Review of a nanobody design against a bacterial phosphoesterase

The target is a bacterial phosphoesterase: MRIGIISDTHGLLRPEAVERLAGVQHIIHAGDIGRPDVISELRRIAPVTAVRGNIDRDEWAAGYPQTELVKLGDRFFYVLHNIAELDLDPVAAGIDVVVSGHSHQPKIETVDGVVYLNPGSAGPRRFSLPIALATLDLGGKALRPCIVSLDSRSL

The starting nanobody, numbered sequentially along its chain, is: QVQLVESGGGSVQAGGSLRLSCAASGRDFSDRAFAWFRQAPGKERENVAVIEPYDGDTYYAESVKGRFTISRDNAKNTVYLQMNSLKPEDTAVYYCAAVRPYGEDYDLASEYDYWGQGTQVTVSS

Predicted complex (target, then binder):
């Protein structure tokens, strides 16, 4: 099972993101969605788990939680927009992966058997910040996360 | 429906500091991203700093990182640019701009809906 992980779209779903998410079995959106059409388009690819970010304030966003726990394969994913707001111990809670966004900085870090994954921002360019998403492969005994660059303007 | 008025420009010696203000009138200040752009004589307008809505994250061009700080006061509907360690290369007209956040490239002036008239900053060596 391969999972797509995307964040901080800010109302823009890039064609490159759609291409790189082709064939995933589930998509996690870690917040700052920006516009409901982003989720509708992602749902044409795979089932979507999404949380609110700090810009998701309009009436359409009320249907998205601030945090979400989802089981994919044999793994538990905890999703929140801002990692600084994490208010539980993932190890004690049996969480395998913590997914966050907000910083726009792609990062993969394993601490005490828990994978902390920020896919970066797939939305508008902000100076030298990367434009990225992530994939995570559940098809073996080890989790295989990968940051996928969408930044075509860095040529 | 949104008007932006810059102030705080002027002349300063190299190494000096200036603080620019951008007073916004109209609705929905807290919901908007704001940016400072500058245009030196004979050059294209360039983005130097962006601040996102609400408790907004900030982003900077490499040429000003560490020297300039963008901030916002949502109670006063005002955006600031603190410019420290000024260099002659910082000489330009500085513009405040506002956008609704659905643009593809916050670096591009074409993504911004509303603009101030600009304020001159001159840094002498």
């Amino acid at each position: 099972m391969r999972i797509g992980i995307i964040s901080d779209t800010h109302g823009l779903l890039r064609p490159e993101a759609v291409e790189r998410l082709a064939g995933v079995q589930h998509i996690i959106h870690a917040g700052d969605i920006g516009r409901p059409d982003v989720i509708s388009e992602l749902r044409r690819i795979a089932p979507v788990t999404a949380v609110r970010g700090n810009i998701d304030r309009d009436e359409w966003a009320a249907g998205y939680p601030q945090t979400e726990l989802v089981k994919l394969g044999d793994r538990f994913f905890y999703v929140l927009h801002n990692i600084a707001e994490l208010d539980l111990d993932p190890v004690a809670a049996g969480i395998d992966v913590v997914v966050s966004g907000h910083s726009h900085q792609p990062k993969i870090e394993t601490v005490d058997g828990v994978v902390y994954l920020n896919p970066g921002s797939a939305g508008p360019r902000r100076f030298s910040l990367p434009i990225a998403l992530a994939t995570l492969d559940l098809g073996g005994k080890a989790l295989r996360p990968c940051i996928v660059s969408l930044d075509s303007r860095s040529l | 429906q949104v008007q932006l008025v810059e102030s705080g420009g002027g002349s300063v010696q190299a190494g000096g500091s200036l603080r620019l203000s951008c007073a916004a009138s109209g609705r929905d200040f807290s919901d908007r991203a704001f940016a400072w752009f500058r245009q030196a004589p004979g050059k294209e307008r360039e983005n130097v700093a962006v601040i996102e809505p609400y408790d907004g994250d900030t982003y900077y061009a490499e040429s000003v990182k560490g020297r300039f700080t963008i901030s916002r006061d949502n109670a006063k509907n005002t955006v600031y640019l603190q410019m420290n360690s000024l260099k002659p290369e910082d000489t330009a007209v500085y513009y405040c701009a506002a956008v609704r956040p659905y643009g593809e490239d916050y670096d591009l002036a074409s993504e911004y809906d509303y603009w101030g008239q600009g304020t001159q900053v001159t840094v002498s060596s």

Every structure and binding effect described here is a computational prediction, not a measurement.

The first variant is E104->P in the binder's CDR3. E104 rests against target L12, and its backbone hydrogen bonds to target R14 and the backbone of target R125. As a result of the swap, predicted affinity decreases, and the starting design remains the current lead. The variant cannot be placed reliably on the target, so the cause is unclear.

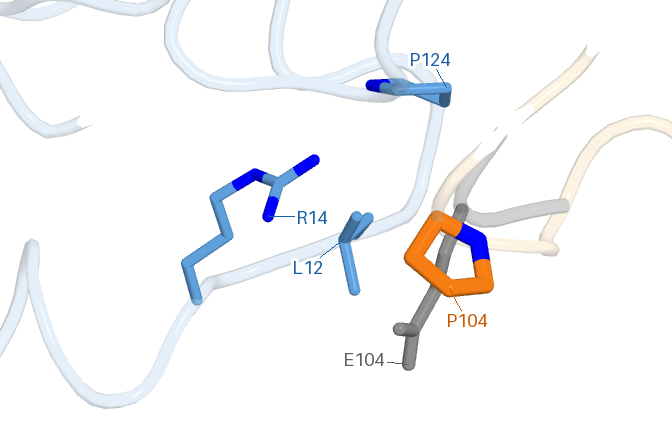
E104->P near target L12, R14 and P124, with the old side chain in gray, the new one in orange and target residues in blue. Each close-up shows one of several predicted models, with close polar atoms joined by dashes; the text goes by what most predictions agree on, which may be fewer bonds.

D105->L changes the neighboring CDR3 residue, which lies against target R125. Here is what the swap does to this binder: it lowers predicted affinity sharply, and it is dropped. No dependable pose emerges. A plausible reading is that a hydrophobic side chain suits this arginine-rich patch less well than a small, negatively charged one.

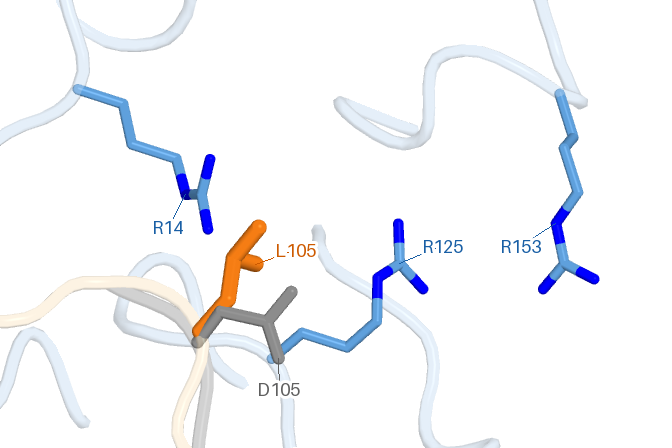
D105->L beside target R14, R125 and R153.

Y59->F/Y102->V replaces two binder tyrosines. Y59 in CDR2 touches target H104, R126, F127 and L129, while Y102 in CDR3 touches target G11, G34 and R35 and hydrogen bonds to the G34 backbone. The predicted direction for binding is downward, and neither swap is kept. The binding mode becomes uncertain. Both hydroxyls and one ring are gone, but the loss cannot be assigned to either position.

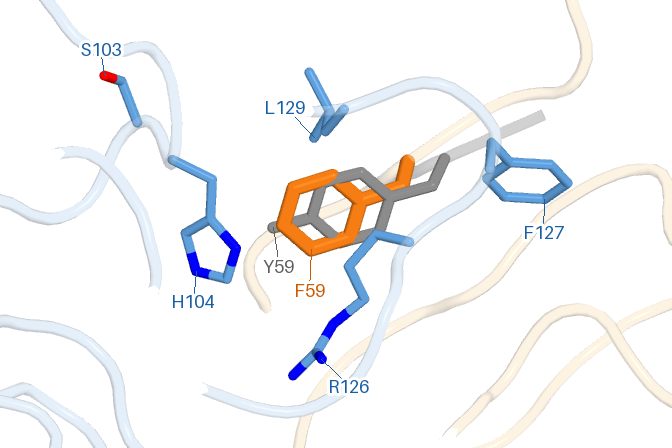
The Y59->F swap among target S103, H104, R126, F127 and L129.

D28->G removes a CDR1 side chain that has no persistent contact with the target. Here the swap keeps predicted binding about steady, and the current lead stands. G28 makes no lasting contact either, which may be why it matters little. Elsewhere, binder E52 gains a hydrogen bond to target H10 and no longer sits close to the like-charged target D32, while binder Y54 loses touch with target R57.

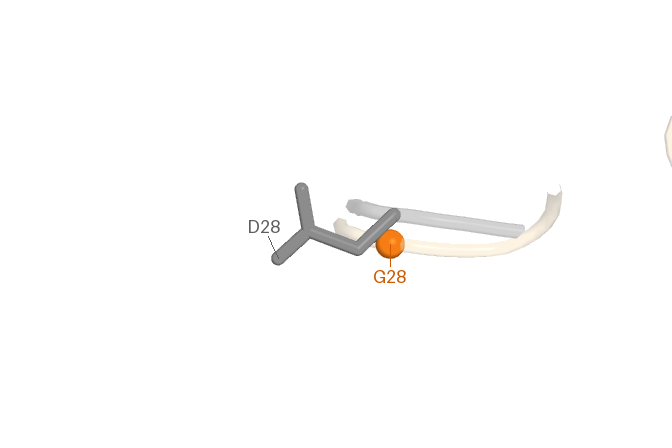
D28->G, with the old binder laid onto the new pose and no target residue near enough to draw.

Y54->S alters a CDR2 tyrosine that leans on target I55 and R57. As a result, modelled affinity decreases, and the tyrosine stays. The complex is too uncertain to read contacts from, but serine is probably too small and polar to cover the isoleucine and the hydrocarbon stem of the arginine.

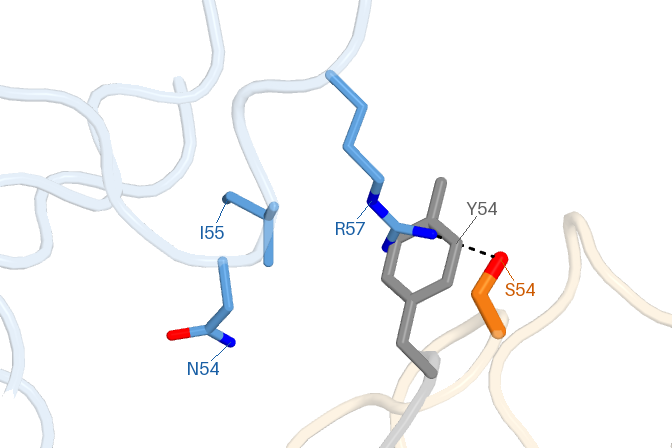
Y54->S next to target N54, I55 and R57.

Y54->R puts a long, charged side chain in place of the same ring on target I55 and R57. What this does to the binder is lower its predicted affinity, so it is set aside. Again there is no trustworthy pose. Length alone seems insufficient, and a positive charge may be unwelcome beside target R57.

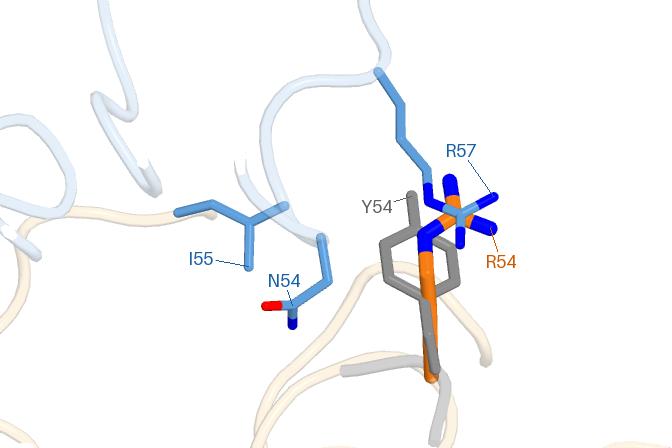
Y54->R, with the variant laid onto the earlier design's pose, near target N54, I55 and R57.

F34->M changes a CDR1 residue that does not steadily touch the target. Predicted binding moves strongly upward, and this variant becomes the current lead. M34 also stays off the target, though binder E52 no longer comes close to the like charge of target D32. That change also accompanies D28->G without benefit, so the contacts do not explain the gain. This position usually points into the nanobody core, where a flexible methionine may let the binding loops settle differently.

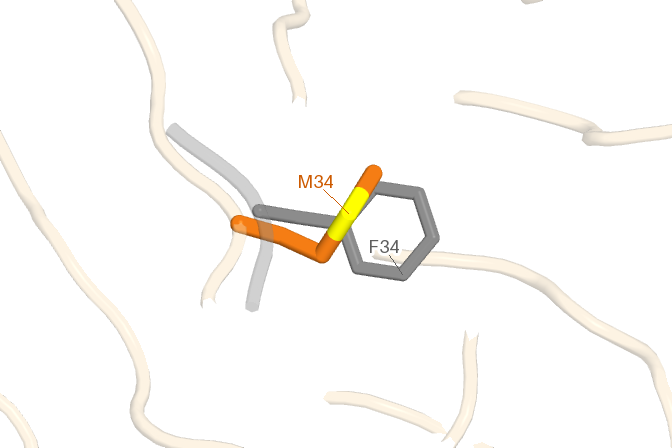
F34->M, with no target residue close enough to be shown.

Y102->D/D105->N is built on the M34 design, where binder Y102 touches target G11 and R35, and binder D105 touches target R125. Here the pair lowers computed binding and is not carried forward. D102 loses steady contact with the target, N105 still meets R125, and binder E52 gains a hydrogen bond to target H10. Losing the ring's packing is a likely cause, although removing the charge at 105 could contribute.

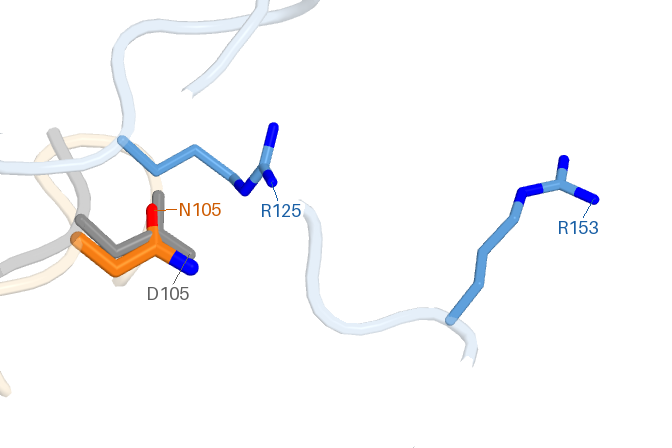
The D105->N swap beside target R125 and R153.

Y54->T returns to the tyrosine that covers target I55 and R57. As a result of this swap, predicted affinity falls steeply, and the current lead is unchanged. T54 still reaches both residues, but binder P53 loses its contact with target I55. Touching the same neighbors is apparently not enough, perhaps because threonine offers them little nonpolar surface.

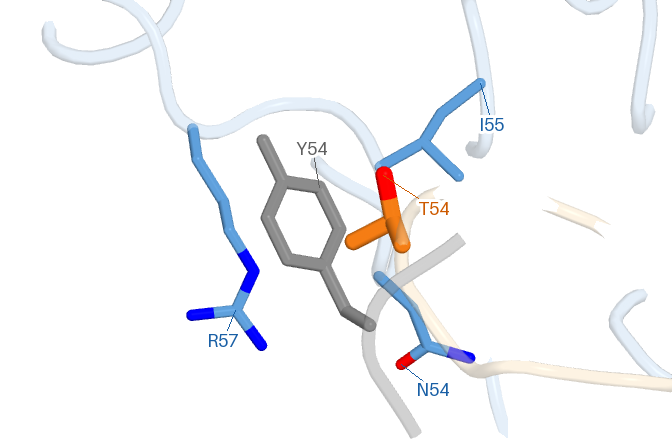
Y54->T with target N54, I55 and R57.

Y106->K replaces a CDR3 tyrosine that sits against target P124 and R126 and shares a backbone-to-backbone hydrogen bond with target R125. Its effect on this binder is a large drop in expected affinity, so Y106 stays. No reliable bound arrangement is found. The ring probably helps anchor CDR3 along this target loop, whereas lysine brings a positive charge next to its arginines.

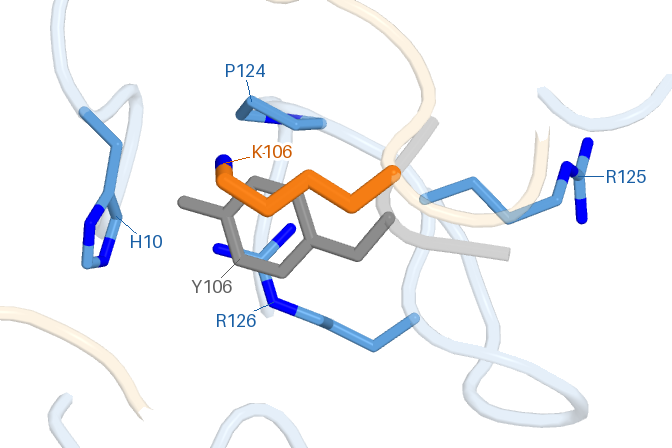
Y106->K among target H10, P124, R125 and R126.

D107->N neutralizes a CDR3 residue that contacts target F127 and hydrogen bonds to its backbone. The direction of predicted binding is upward, and the current lead now carries M34 and N107. Asparagine keeps both interactions, so the contacts show no reason for the gain. One possibility is that a neutral amide costs less than a carboxylate to shield from water beside a phenyl ring.

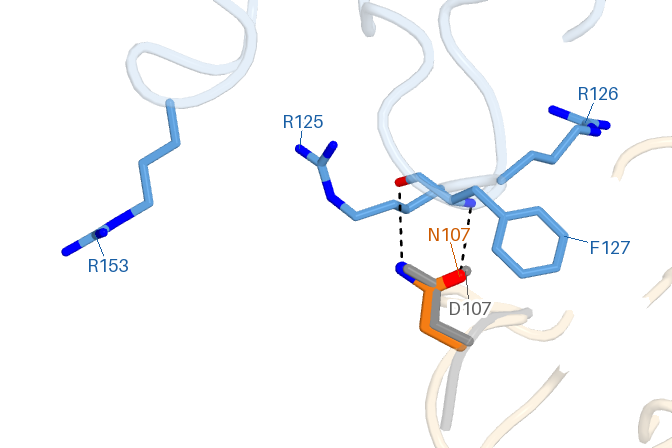
D107->N near target R125, R126, F127 and R153.

E104->P is next made in this newer background, where binder E104 still touches target L12 and bonds through its backbone to target R14 and R125. Here the swap leaves modelled binding roughly level, and it is not adopted. P104 retains both hydrogen bonds but loses the L12 contact. Binder E52 now touches target H10, and binder P53 leaves target I55. Because the bonds come from the backbone, the glutamate side chain may be dispensable here, though the first variant shows that this tolerance depends on the rest of the binder.

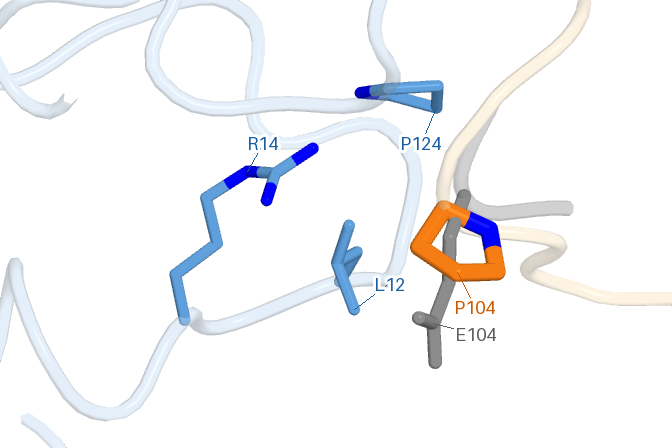
E104->P alongside target L12, R14 and P124.

Y54->I/E104->P combines that swap, at the position facing target L12, R14 and R125, with replacement of the tyrosine on target I55 and R57. As a result of the pair, predicted affinity increases, and both swaps join the current lead. Binder I54 contacts target I55 and R57, while P104 touches target L12 and keeps both backbone bonds. Binder D55 takes over from P53 against target I55, although it also approaches the like-charged target D32. Since proline alone is about neutral, isoleucine is the likelier contributor, plausibly by supplying hydrophobic bulk without the polar groups of serine, threonine or arginine. It is not tested alone, however, and the two swaps may cooperate.

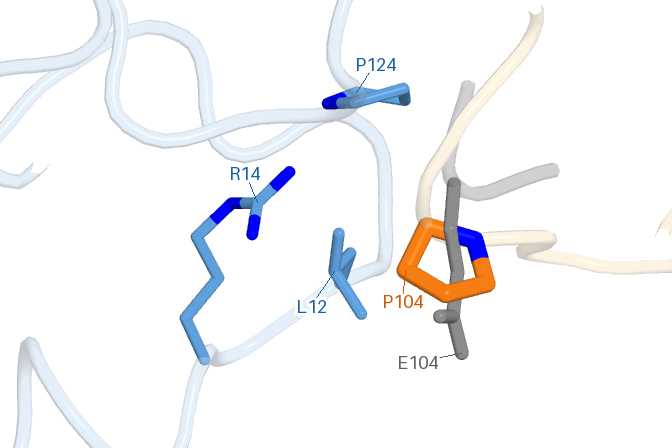
The E104->P half of the pair, with target L12, R14 and P124.

N107->D restores the charge at the residue that lies against target F127 and bonds to its backbone. Here is what the reversal does: it lowers predicted affinity, so N107 stays. D107 keeps those interactions and adds a contact with target R125 and a salt bridge to target R153. The added contacts do not account for the result, but the preference for the amide now holds in two backgrounds, consistent with a cost for partly burying the charge.

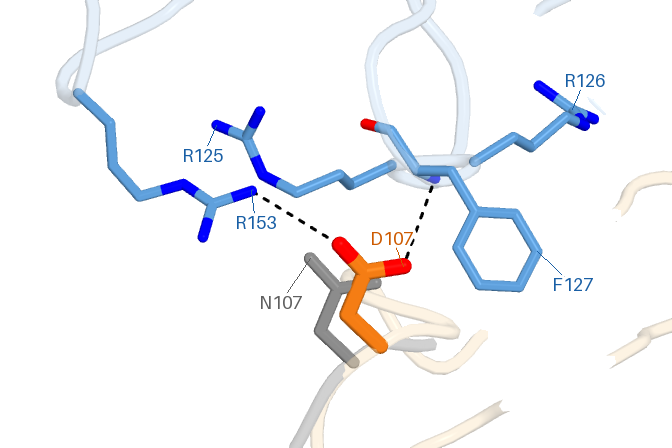
N107->D among target R125, R126, F127 and R153.

Y102->H exchanges the ring that rests on target G11 and R35 for a smaller one. Computed binding heads downward, and the tyrosine is retained. H102 keeps both contacts and adds a hydrogen bond to the G11 backbone. Tyrosine's broader surface may be worth more than that bond, which would also fit the paired variants with valine or aspartate here.

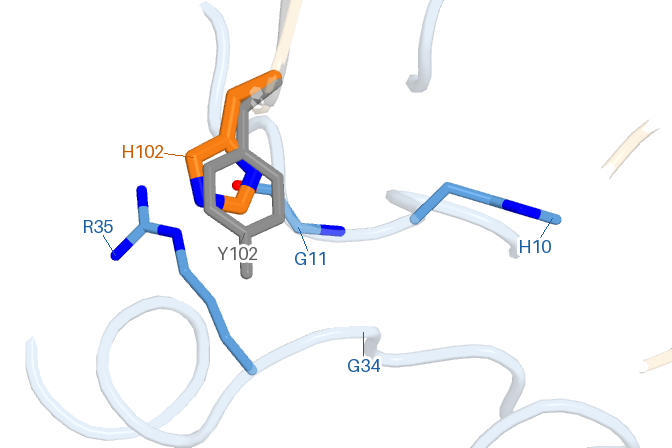
Y102->H near target H10, G11, G34 and R35.

D105->Y/L108->W puts large aromatics into CDR3, where D105 touches target R125 and L108 has no regular target contact. Here the pair lowers predicted binding greatly and is discarded. The variant has no well-defined pose. Crowding or the lost negative charge could be responsible, and the two swaps cannot be separated.

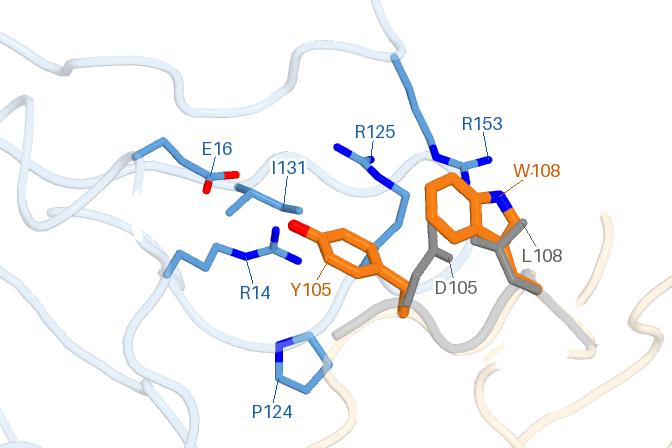
D105->Y/L108->W, with the variant laid onto the earlier design's pose, near target R14, E16, P124, R125, I131 and R153.

The best design overall carries F34->M/Y54->I/E104->P/D107->N. It is predicted to bind far better than the starting nanobody, and its interface is modelled with confidence.

Its sequence is: QVQLVESGGGSVQAGGSLRLSCAASGRDFSDRAMAWFRQAPGKERENVAVIEPIDGDTYYAESVKGRFTISRDNAKNTVYLQMNSLKPEDTAVYYCAAVRPYGPDYNLASEYDYWGQGTQVTVSS

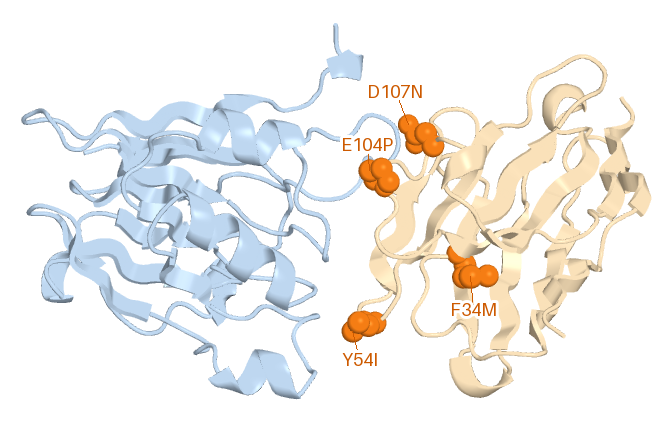
The whole final complex, with the target in pale blue, the binder in pale orange and the side chains that differ from the start as orange spheres.

The predictions favor a binder that grips the target loop from P124 to L129. Binder N47, V50, Y59, A61 and N107 gather around target F127, and position 107 does better as a neutral amide than as an acid. Binder E52 forms a salt bridge with target R126, the ring of Y106 lies on target P124 and R126, and the backbones of binder 104 and 106 pair with that of target R125. Beside that arginine, aspartate is the best residue tried at binder 105.

Away from this loop, the predictions favor tyrosine at binder 102, against target G11 and R35, and a sizeable hydrophobic side chain at binder 54, against target I55 and R57. Isoleucine there does best, in company with proline at 104. Methionine at binder 34 gives the largest predicted gain without any steady target contact. The predictions argue against small polar or positive residues at 54, smaller side chains at 102, bulky hydrophobic ones at 105 and lysine at 106, and against taking an extra hydrogen bond or salt bridge as proof of a better design.